# Fitting a minibinder to a bacterial tRNA methyltransferase

The binder in this study covered a surface of bacterial tRNA (guanine-N(7)-)-methyltransferase made up of a helix, a neighboring strand and the loop that follows it. Nonpolar side chains shared this surface with several aspartates.

Target sequence: MRQRKVKDEEEKLAKHHQYTVANPKEYKGRWLELFNNQNEIYIEVGCGKGKFILTLAEQNPDKNYIAVEGRGSIILRALEKATLRELNNIIFLREYIRDIEDYFKEGEISGVYLNFSDPWPKDRHAKRRLTHSRYLEGYKRIIKPGYFIEFKTDNDELFKFALEEFTNNDMQVLDCTVDLHNTDLPAKCVTTEYEDKFNSTGKNINYCKVRIK

Starting binder sequence: MRFYIENGDIPLYYDSSNDDPEERAEGASALSSYLASLSPEEFKEYAKAARKAQREAARRRREEDQ

Computed backbone of the complex, before any changes:
Amino acid sequence: MRQRKVKDEEEKLAKHHQYTVANPKEYKGRWLELFNNQNEIYIEVGCGKGKFILTLAEQNPDKNYIAVEGRGSIILRALEKATLRELNNIIFLREYIRDIEDYFKEGEISGVYLNFSDPWPKDRHAKRRLTHSRYLEGYKRIIKPGYFIEFKTDNDELFKFALEEFTNNDMQVLDCTVDLHNTDLPAKCVTTEYEDKFNSTGKNINYCKVRIK
Amino acid sequence: MRFYIENGDIPLYYDSSNDDPEERAEGASALSSYLASLSPEEFKEYAKAARKAQREAARRRREEDQ
Repeated sequence: MRQRKVKDEEEKLAKHHQYTVANPKEYKGRWLELFNNQNEIYIEVGCGKGKFILTLAEQNPDKNYIAVEGRGSIILRALEKATLRELNNIIFLREYIRDIEDYFKEGEISGVYLNFSDPWPKDRHAKRRLTHSRYLEGYKRIIKPGYFIEFKTDNDELFKFALEEFTNNDMQVLDCTVDLHNTDLPAKCVTTEYEDKFNSTGKNINYCKVRIK
Repeated sequence: MRFYIENGDIPLYYDSSNDDPEERAEGASALSSYLASLSPEEFKEYAKAARKAQREAARRRREEDQ
């Protein structure tokens, strides 16, 4: 029974192979070949079912997007949406990325979105947080100087941790708020599925934008 | 562009009459540094007060626009 579910999932994923890459590490330094243009590349680490990154791709046909989600059943929902919308400026990676530098060369990326990542609240798990310095060191190298990381979370302690980590890694804070949706910041205009649920309950979303260098 | 002003030593945020992006970033950086310096409990108290003030300011702006 479980093996049949995995096989069915793989068959469903294969129907969307135009949006996926079998050997993504082979494209390090060469991602523009897949996009067939010279546009800036932006990535979302943990795209979930894809609402956020698909919205960006639709609104910005002059930009390239790479969306990362390791869970096959979840990324399948995003791939189905991309296929239905016939997008041509987005690629999905079914990966659990440990070292982002394995996938992207220095300066290849113009922005990273980190939306509602797992907070890993126990101190012994701090290195699993996507805003931990071990991940930020990689993002800092792959992101073009002067470009950005954007971070959203509903978790106050993760937000405080992230601010400490951004500061400790010499990133310039451009925007910082503990209540994104009561601001006029552009970041409130494009949301995730999770964000929409969270907003409907009246809860607050923390947001910051940092510049590399 | 909106800005919220809190009395005392709590860092301020955007000044919407200020067209200089560097000065706006300095405010955001000052706020970020302030928040990073807080204990978890102090952060919780700041966030509660800031969210209340920000919600009230947003409501007032909507009423003035009617």

Every structure and binding outcome here came from prediction, and nothing was measured.

The first helix of the 66-residue binder lay against the target's strand at Val173 to Cys176 and its helix at Lys160 to Glu164. The second ran past the target's Asp156 and Val178 toward Asn182. Below, residues numbered up to 66 belong to the binder, and all higher numbers to the target. Each trial mutated the best design so far, called the template, and was compared with it.

## The second helix and the target's aspartates

Trial 1 changed Ser32 to Ala, Ala47 to Leu and Gln54 to Ile. Ser32 had rested on Val173, Ala47 had hardly reached Val178, and Gln54 had hydrogen-bonded to the backbone of Asn182. In the prediction, the variant seemed to bind more strongly than the starting design, and it became the template. Ala32 kept the Val173 contact, Leu47 lay against Asp156 and Val178, and Ile54 against Asp179 and Asn182. Fuller packing along the second helix may have helped, although no single mutation could be credited.

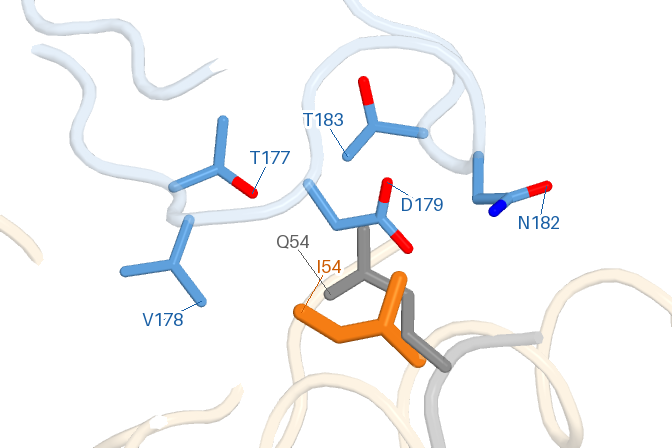
Gln54 to Ile near target Asp179 and Asn182, with the old side chain gray, the new one orange and target residues blue. Dashes in these pictures mark polar contacts in a single prediction; the text counts only contacts that most of the models share.

Trial 2 changed Leu47 to Glu and Arg51 to Val. Both old residues had touched Val178, and Arg51 had also made a salt bridge with Asp156 and hydrogen bonds to Asn206 and the Val178 backbone. In this binder, the pair left predicted binding about the same, so the template was kept. Glu47 hydrogen-bonded to Asn204 but sat near the like-charged Asp156, while Val51 met Asp179 and Asn204. A new salt bridge from Arg55 to Asp179 may have helped offset the loss of Arg51.

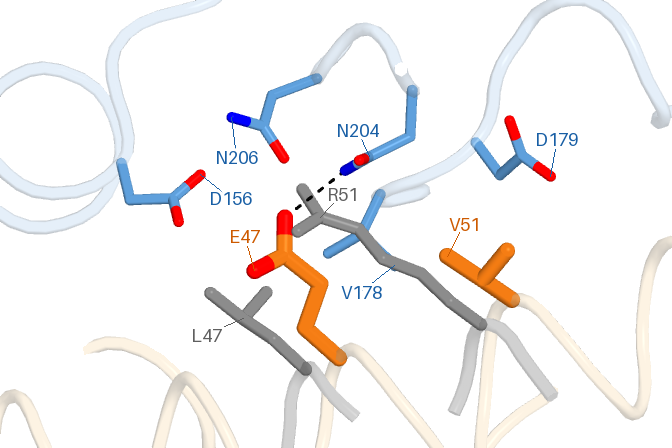
Leu47 to Glu and Arg51 to Val, with target Asp156, Val178, Asp179 and Asn204.

## The first helix and the target's strand

Trial 3 changed Ala28 to Ile and Ala32 to Glu. Ala28 had lain across Val173, Leu174 and Asp175, and Ala32 on Val173. Judged by its model, the variant might well bind far less tightly than the template. Ile28 retained only Val173. Glu32 gained a hydrogen bond to Thr167, but Ser29 lost its bond to the Val173 backbone and Leu35 left Leu163. The larger side chains probably disturbed the seating of the helix.

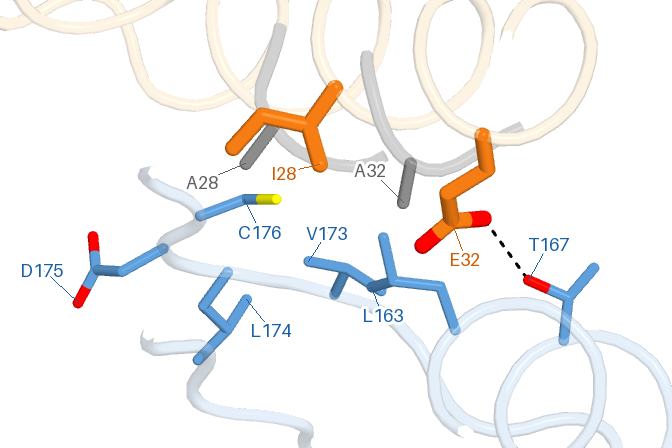
Ala28 to Ile and Ala32 to Glu, with target Thr167, Val173, Leu174 and Asp175.

Trial 4 changed the same strand-facing alanines, Ala28 to Arg and Ala32 to Gly, along with Arg61 to Glu. Arg61 had only grazed Asp184. Checked in silico, the set looked like a downgrade. Arg28 approached the target's Arg211 and Glu61 approached Asp184, placing like charges together at both sites. Gly32 made little contact, and glycine also tends to weaken helices. Any of these effects could have contributed.

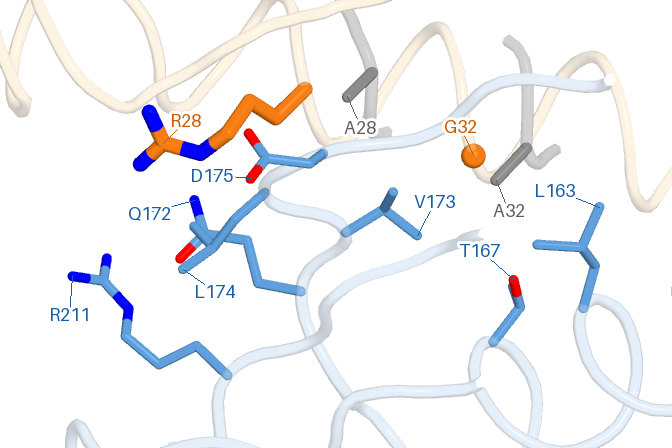
Ala28 to Arg and Ala32 to Gly, with target Val173, Leu174 and Arg211.

Trial 5 changed Ala32 to Met, Ser39 to Ala and Arg62 to Tyr. Ala32 had sat on Val173, while Ser39 and Arg62 had brushed Lys160 and Asn182, respectively. The modelled variant seemed to bind much less strongly than the template. Met32 reached Leu163 and Phe166 as well as Val173, but Ala28 lost Asp175, and neither Ala39 nor Tyr62 held a contact. Methionine may have gained its extra reach at the expense of the surrounding fit.

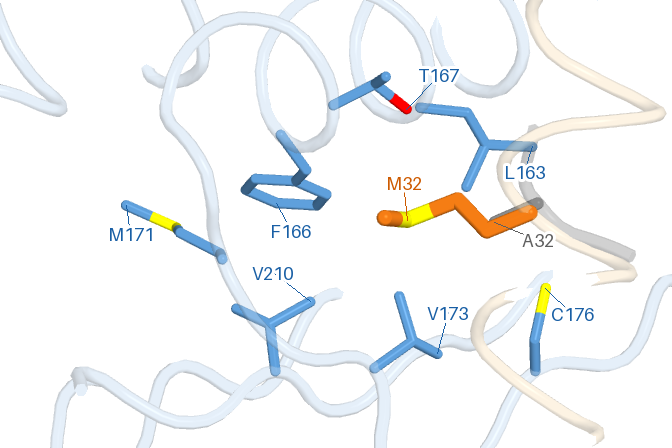
Ala32 to Met, with target Leu163, Phe166 and Val173.

## The target's helix and the binder's loops

Trial 6 changed Leu35 to Glu, Tyr46 to Trp and Arg55 to Gln. Leu35 had leaned on Leu163 and Tyr46 on Val178, while Arg55 had skimmed Asp179 and Asn182. In this binder, the mutations sharply reduced predicted binding. The complex could not be modelled reliably, so the new contacts were unknown. A carboxylate facing the nonpolar Leu163 was one plausible cost.

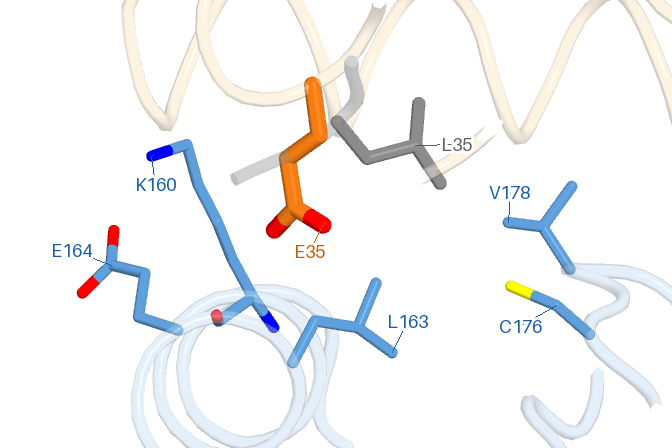
Leu35 to Glu, laid onto the template's pose, with target Lys160, Leu163 and Glu164.

Trial 7 changed Ala25 to Tyr and Ser39 to Glu. Both had been peripheral, Ala25 beside Gln172 through Leu174 and Ser39 beside Lys160. On the prediction alone, the variant might well bind much less tightly than the template. Tyr25 rested on Leu174, Glu39 found no lasting partner, and Tyr46 lost Val178. These modest changes did not explain so large a drop.

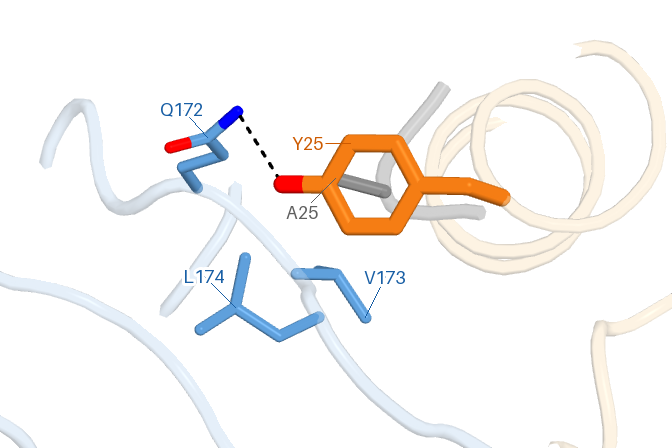
Ala25 to Tyr, with target Gln172, Val173 and Leu174.

Trial 8 changed Leu38 to Trp, Phe43 to Lys and Arg62 to Ser. The Leu38 backbone had hydrogen-bonded to Lys160, Phe43 had covered Asp156 and Lys160, and Arg62 had scarcely met Asn182. By computation, this looked like a severe downgrade. No dependable binding position emerged. Replacing an aromatic ring with a positive charge beside Lys160 may have both removed packing and added repulsion.

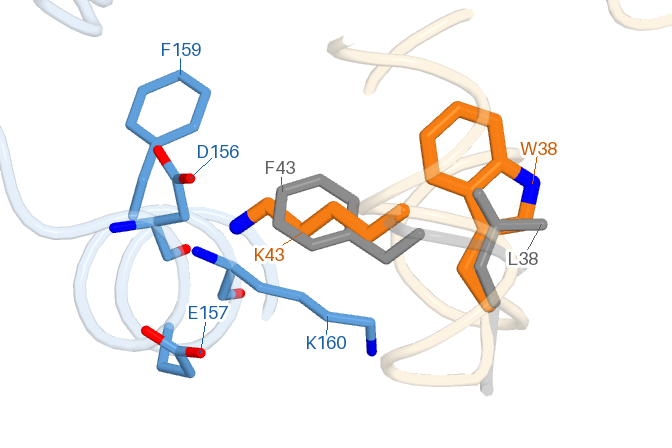
Leu38 to Trp and Phe43 to Lys, laid onto the template's pose, with target Asp156, Phe159 and Lys160.

Trial 9 changed Ser16 to Lys and Leu38 to Asp. Ser16 had hydrogen-bonded to Asp184, and the Leu38 backbone to Lys160. The variant seemed, by prediction, to bind far less strongly than the template, and its placement was uncertain. A backbone bond needs no particular side chain, so leucine may have mattered by holding the loop in shape, although Lys16 could also have been responsible.

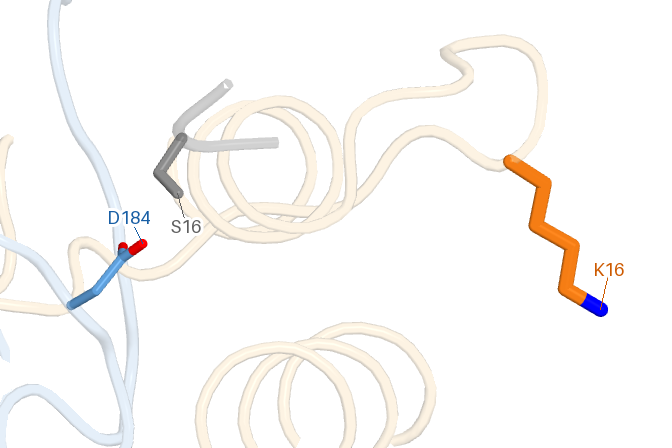
Ser16 to Lys, laid onto the template's pose, with target Asp184.

## The target's loop

Trial 10 changed Glu22 to Asn, Arg24 to Phe and Ile54 to Val. Glu22 had made no persistent contact, Arg24 had grazed Leu174, and Ile54 had lain against Asp179 and Asn182. In this binder, the set reduced predicted binding. All three positions kept the same pattern of contacts, which left the result unexplained. Valine's smaller surface or a less stable first helix might have played a part.

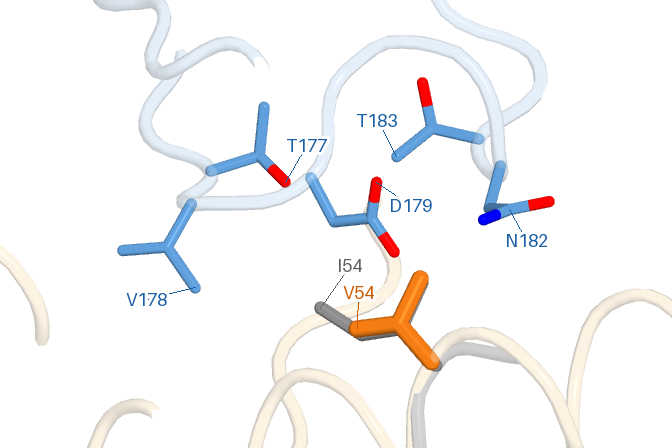
Ile54 to Val, with target Asp179 and Asn182.

Trial 11 changed Arg2 to Met, Tyr46 to Val and Arg55 to Asn. Arg2 had lacked a stable target partner, Tyr46 had touched Val178, and Arg55 had just reached Asp179 and Asn182. Taken as modelled, the variant might well bind less tightly than the template. Met2 and Val46 held no contact, and Asn55 only brushed Asn182. The shorter side chains probably covered less of the loop.

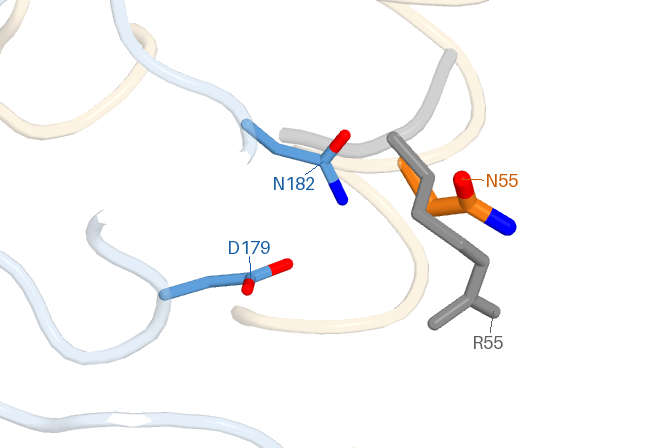
Arg55 to Asn, with target Asp179 and Asn182.

## The surface around target Cys176

Trial 12 changed Ser16 to Thr and Leu35 to Ala. Ser16 had hydrogen-bonded to Asp184, and Leu35 had rested on Leu163. Checked in silico, the pair looked like an upgrade, and both mutations entered the template. Thr16 lay against Leu185, while Ala35 made only faint contact with Lys160 and Leu163. Ala32 gained Cys176, although Ala28 lost Val173 and Leu174, and Tyr46 lost Val178. Less bulk at position 35 may have let the helix settle differently, but its effect could not be separated from that of Thr16.

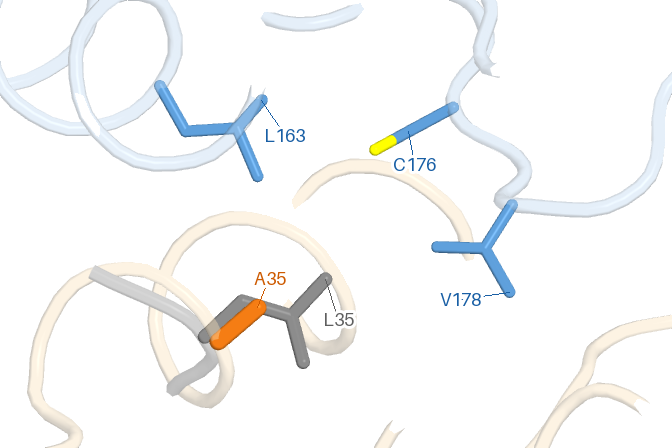
Leu35 to Ala, with target Leu163, Cys176 and Val178.

Trial 13 changed Tyr14 to Leu, Ala25 to Tyr and Leu38 to Asp. In the new template, Tyr14 hydrogen-bonded to the Cys176 backbone, Ala25 touched Leu174, and the Leu38 backbone still bonded to Lys160. Predicted binding seemed far weaker than the template's, and no trustworthy complex was obtained. Leucine lacks tyrosine's hydrogen-bonding hydroxyl, a possible cost. The other two mutations had each accompanied a large loss before, though neither was tried alone.

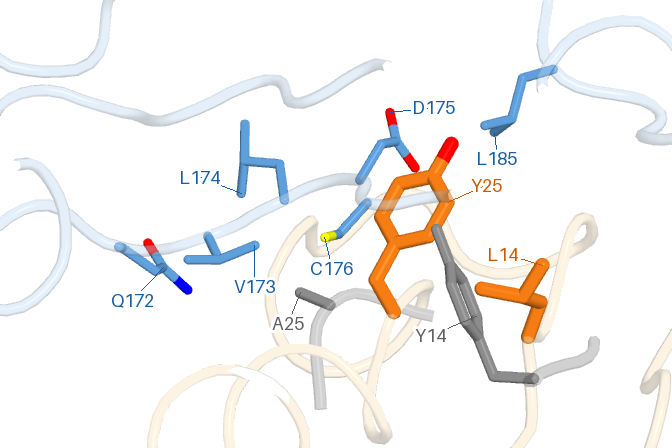
Tyr14 to Leu and Ala25 to Tyr, laid onto the template's pose, with target Leu174, Cys176 and Leu185.

Trial 14 changed Ala28 to Ile and Leu47 to Tyr. Ala28 had touched Asp175, and Leu47 had fitted against Asp156 and Val178. On the computed evidence, the variant might well bind far less tightly than the template. Its position on the target was unresolved. Enlarging a contact residue on each helix may have crowded the interface.

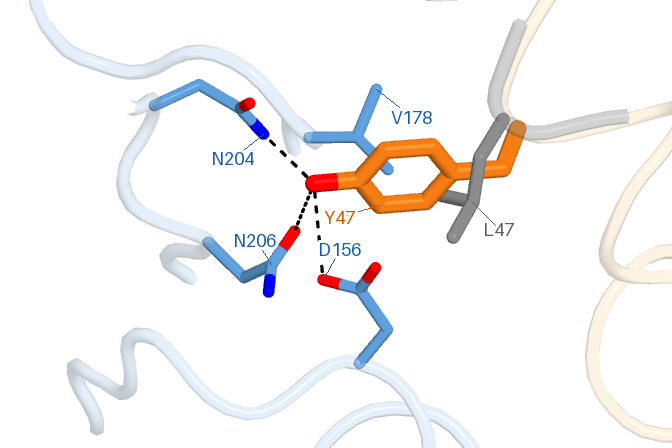
Leu47 to Tyr, with target Asp156, Val178, Asn204 and Asn206.

## The length of the second helix

Trial 15 changed Phe43 to Asp, Ile54 to His and Arg61 to Thr. Phe43 had covered Asp156 and Lys160, and Ile54 had covered Asp179 and Asn182. In this template, Arg61 formed a salt bridge with Asp184 and a hydrogen bond to the Asn182 backbone. Together, the mutations greatly reduced the binder's predicted affinity. Asp43 only grazed Asp156, His54 only grazed Asn182, and Thr61 had no regular partner. Losing contacts all along the helix was the likely cause.

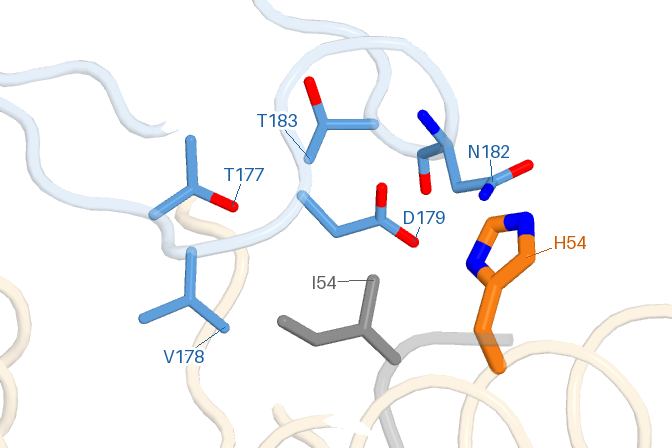
Ile54 to His, with target Asp179 and Asn182.

Trial 16 changed Phe43 to Gln, Arg51 to His and Ala58 to Gln. Phe43 had lain on the target's helix, Arg51 had bonded to Asp156, Val178 and Asn206, and Ala58 had hardly met Asn182. Assessed in silico, the set looked like a major downgrade, with no reliable pose to inspect. Since Arg51 had been replaced without a net loss in trial 2, its removal could not simply be blamed. Losing the Phe43 ring may have contributed.

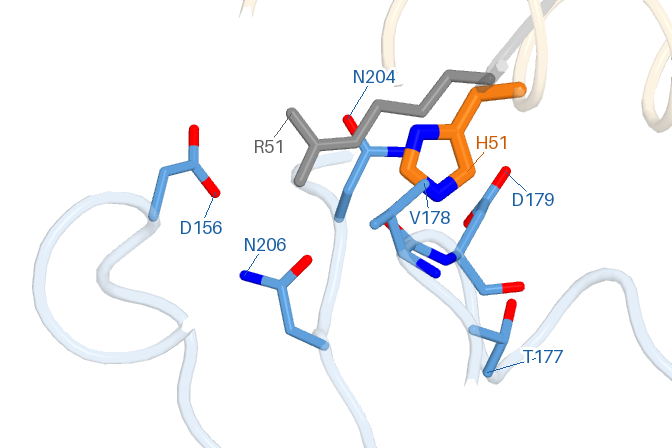
Arg51 to His, laid onto the template's pose, with target Asp156, Val178 and Asn206.

## The backbone of the target's strand

Trial 17 changed Tyr14 to Val, Ala28 to Arg and Ala50 to Val. Tyr14 had bonded to the Cys176 backbone, Ala28 had touched Asp175, and Ala50 had just reached Val178. The modelled variant seemed to bind less strongly than the template. Arg28 hydrogen-bonded to the Leu174 backbone, Val50 rested on Val178, and Glu22 gained bonds to Gln172 and Arg211. However, Val14 held no contact, Thr16 lost Leu185, Ala25 lost Leu174 and Ala32 lost Cys176. These losses apparently outweighed the gains.

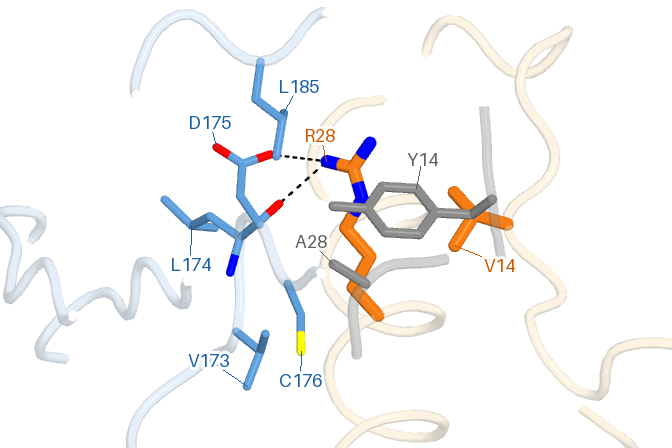
Tyr14 to Val and Ala28 to Arg, with target Leu174, Asp175, Cys176 and Leu185.

## The interface as a whole

The best design was that of trial 12, which had a confidently modelled interface and was predicted to bind better than the start. It carried Ser16 to Thr, Ser32 to Ala, Leu35 to Ala, Ala47 to Leu and Gln54 to Ile.

Final binder sequence: MRFYIENGDIPLYYDTSNDDPEERAEGASALASYAASLSPEEFKEYLKAARKAIREAARRRREEDQ

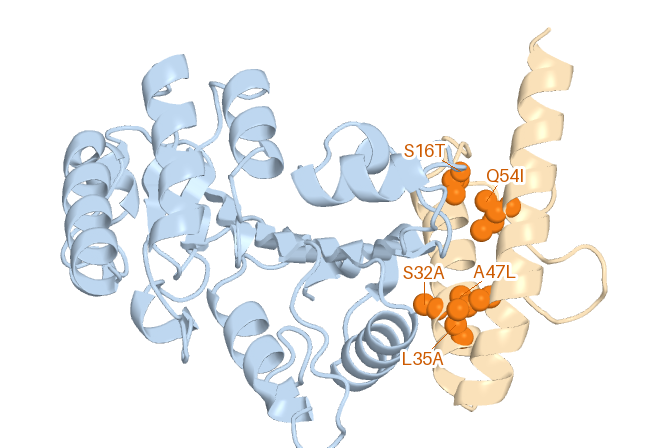
The final complex, with the target pale blue, the binder pale orange and side chains that differ from the start as orange spheres.

Because every trial combined mutations, preferences at single positions remained inferences. On the first helix, the predictions favored a face of small side chains, with alanine at 25, 28, 32 and 35, and Leu31 against the target's Cys176. In the binder's loops, they favored Tyr14 bonded to the strand backbone, Thr16 on Leu185, and leucine at 38, whose backbone joined that of Ala36 in holding Lys160.

On the second helix, they favored larger nonpolar residues: Phe43 over the target's helix, Leu47 against Val178 and Ile54 along the loop. Arg51 and Arg61 complemented Asp156 and Asp184, although Val51 with Glu47 served about equally well in an earlier template. The predictions disfavored designs that added bulk at 25, 28 or 32, put charges at 35, 38 or 43, or gave up the aromatic rings at 14, 43 or 46.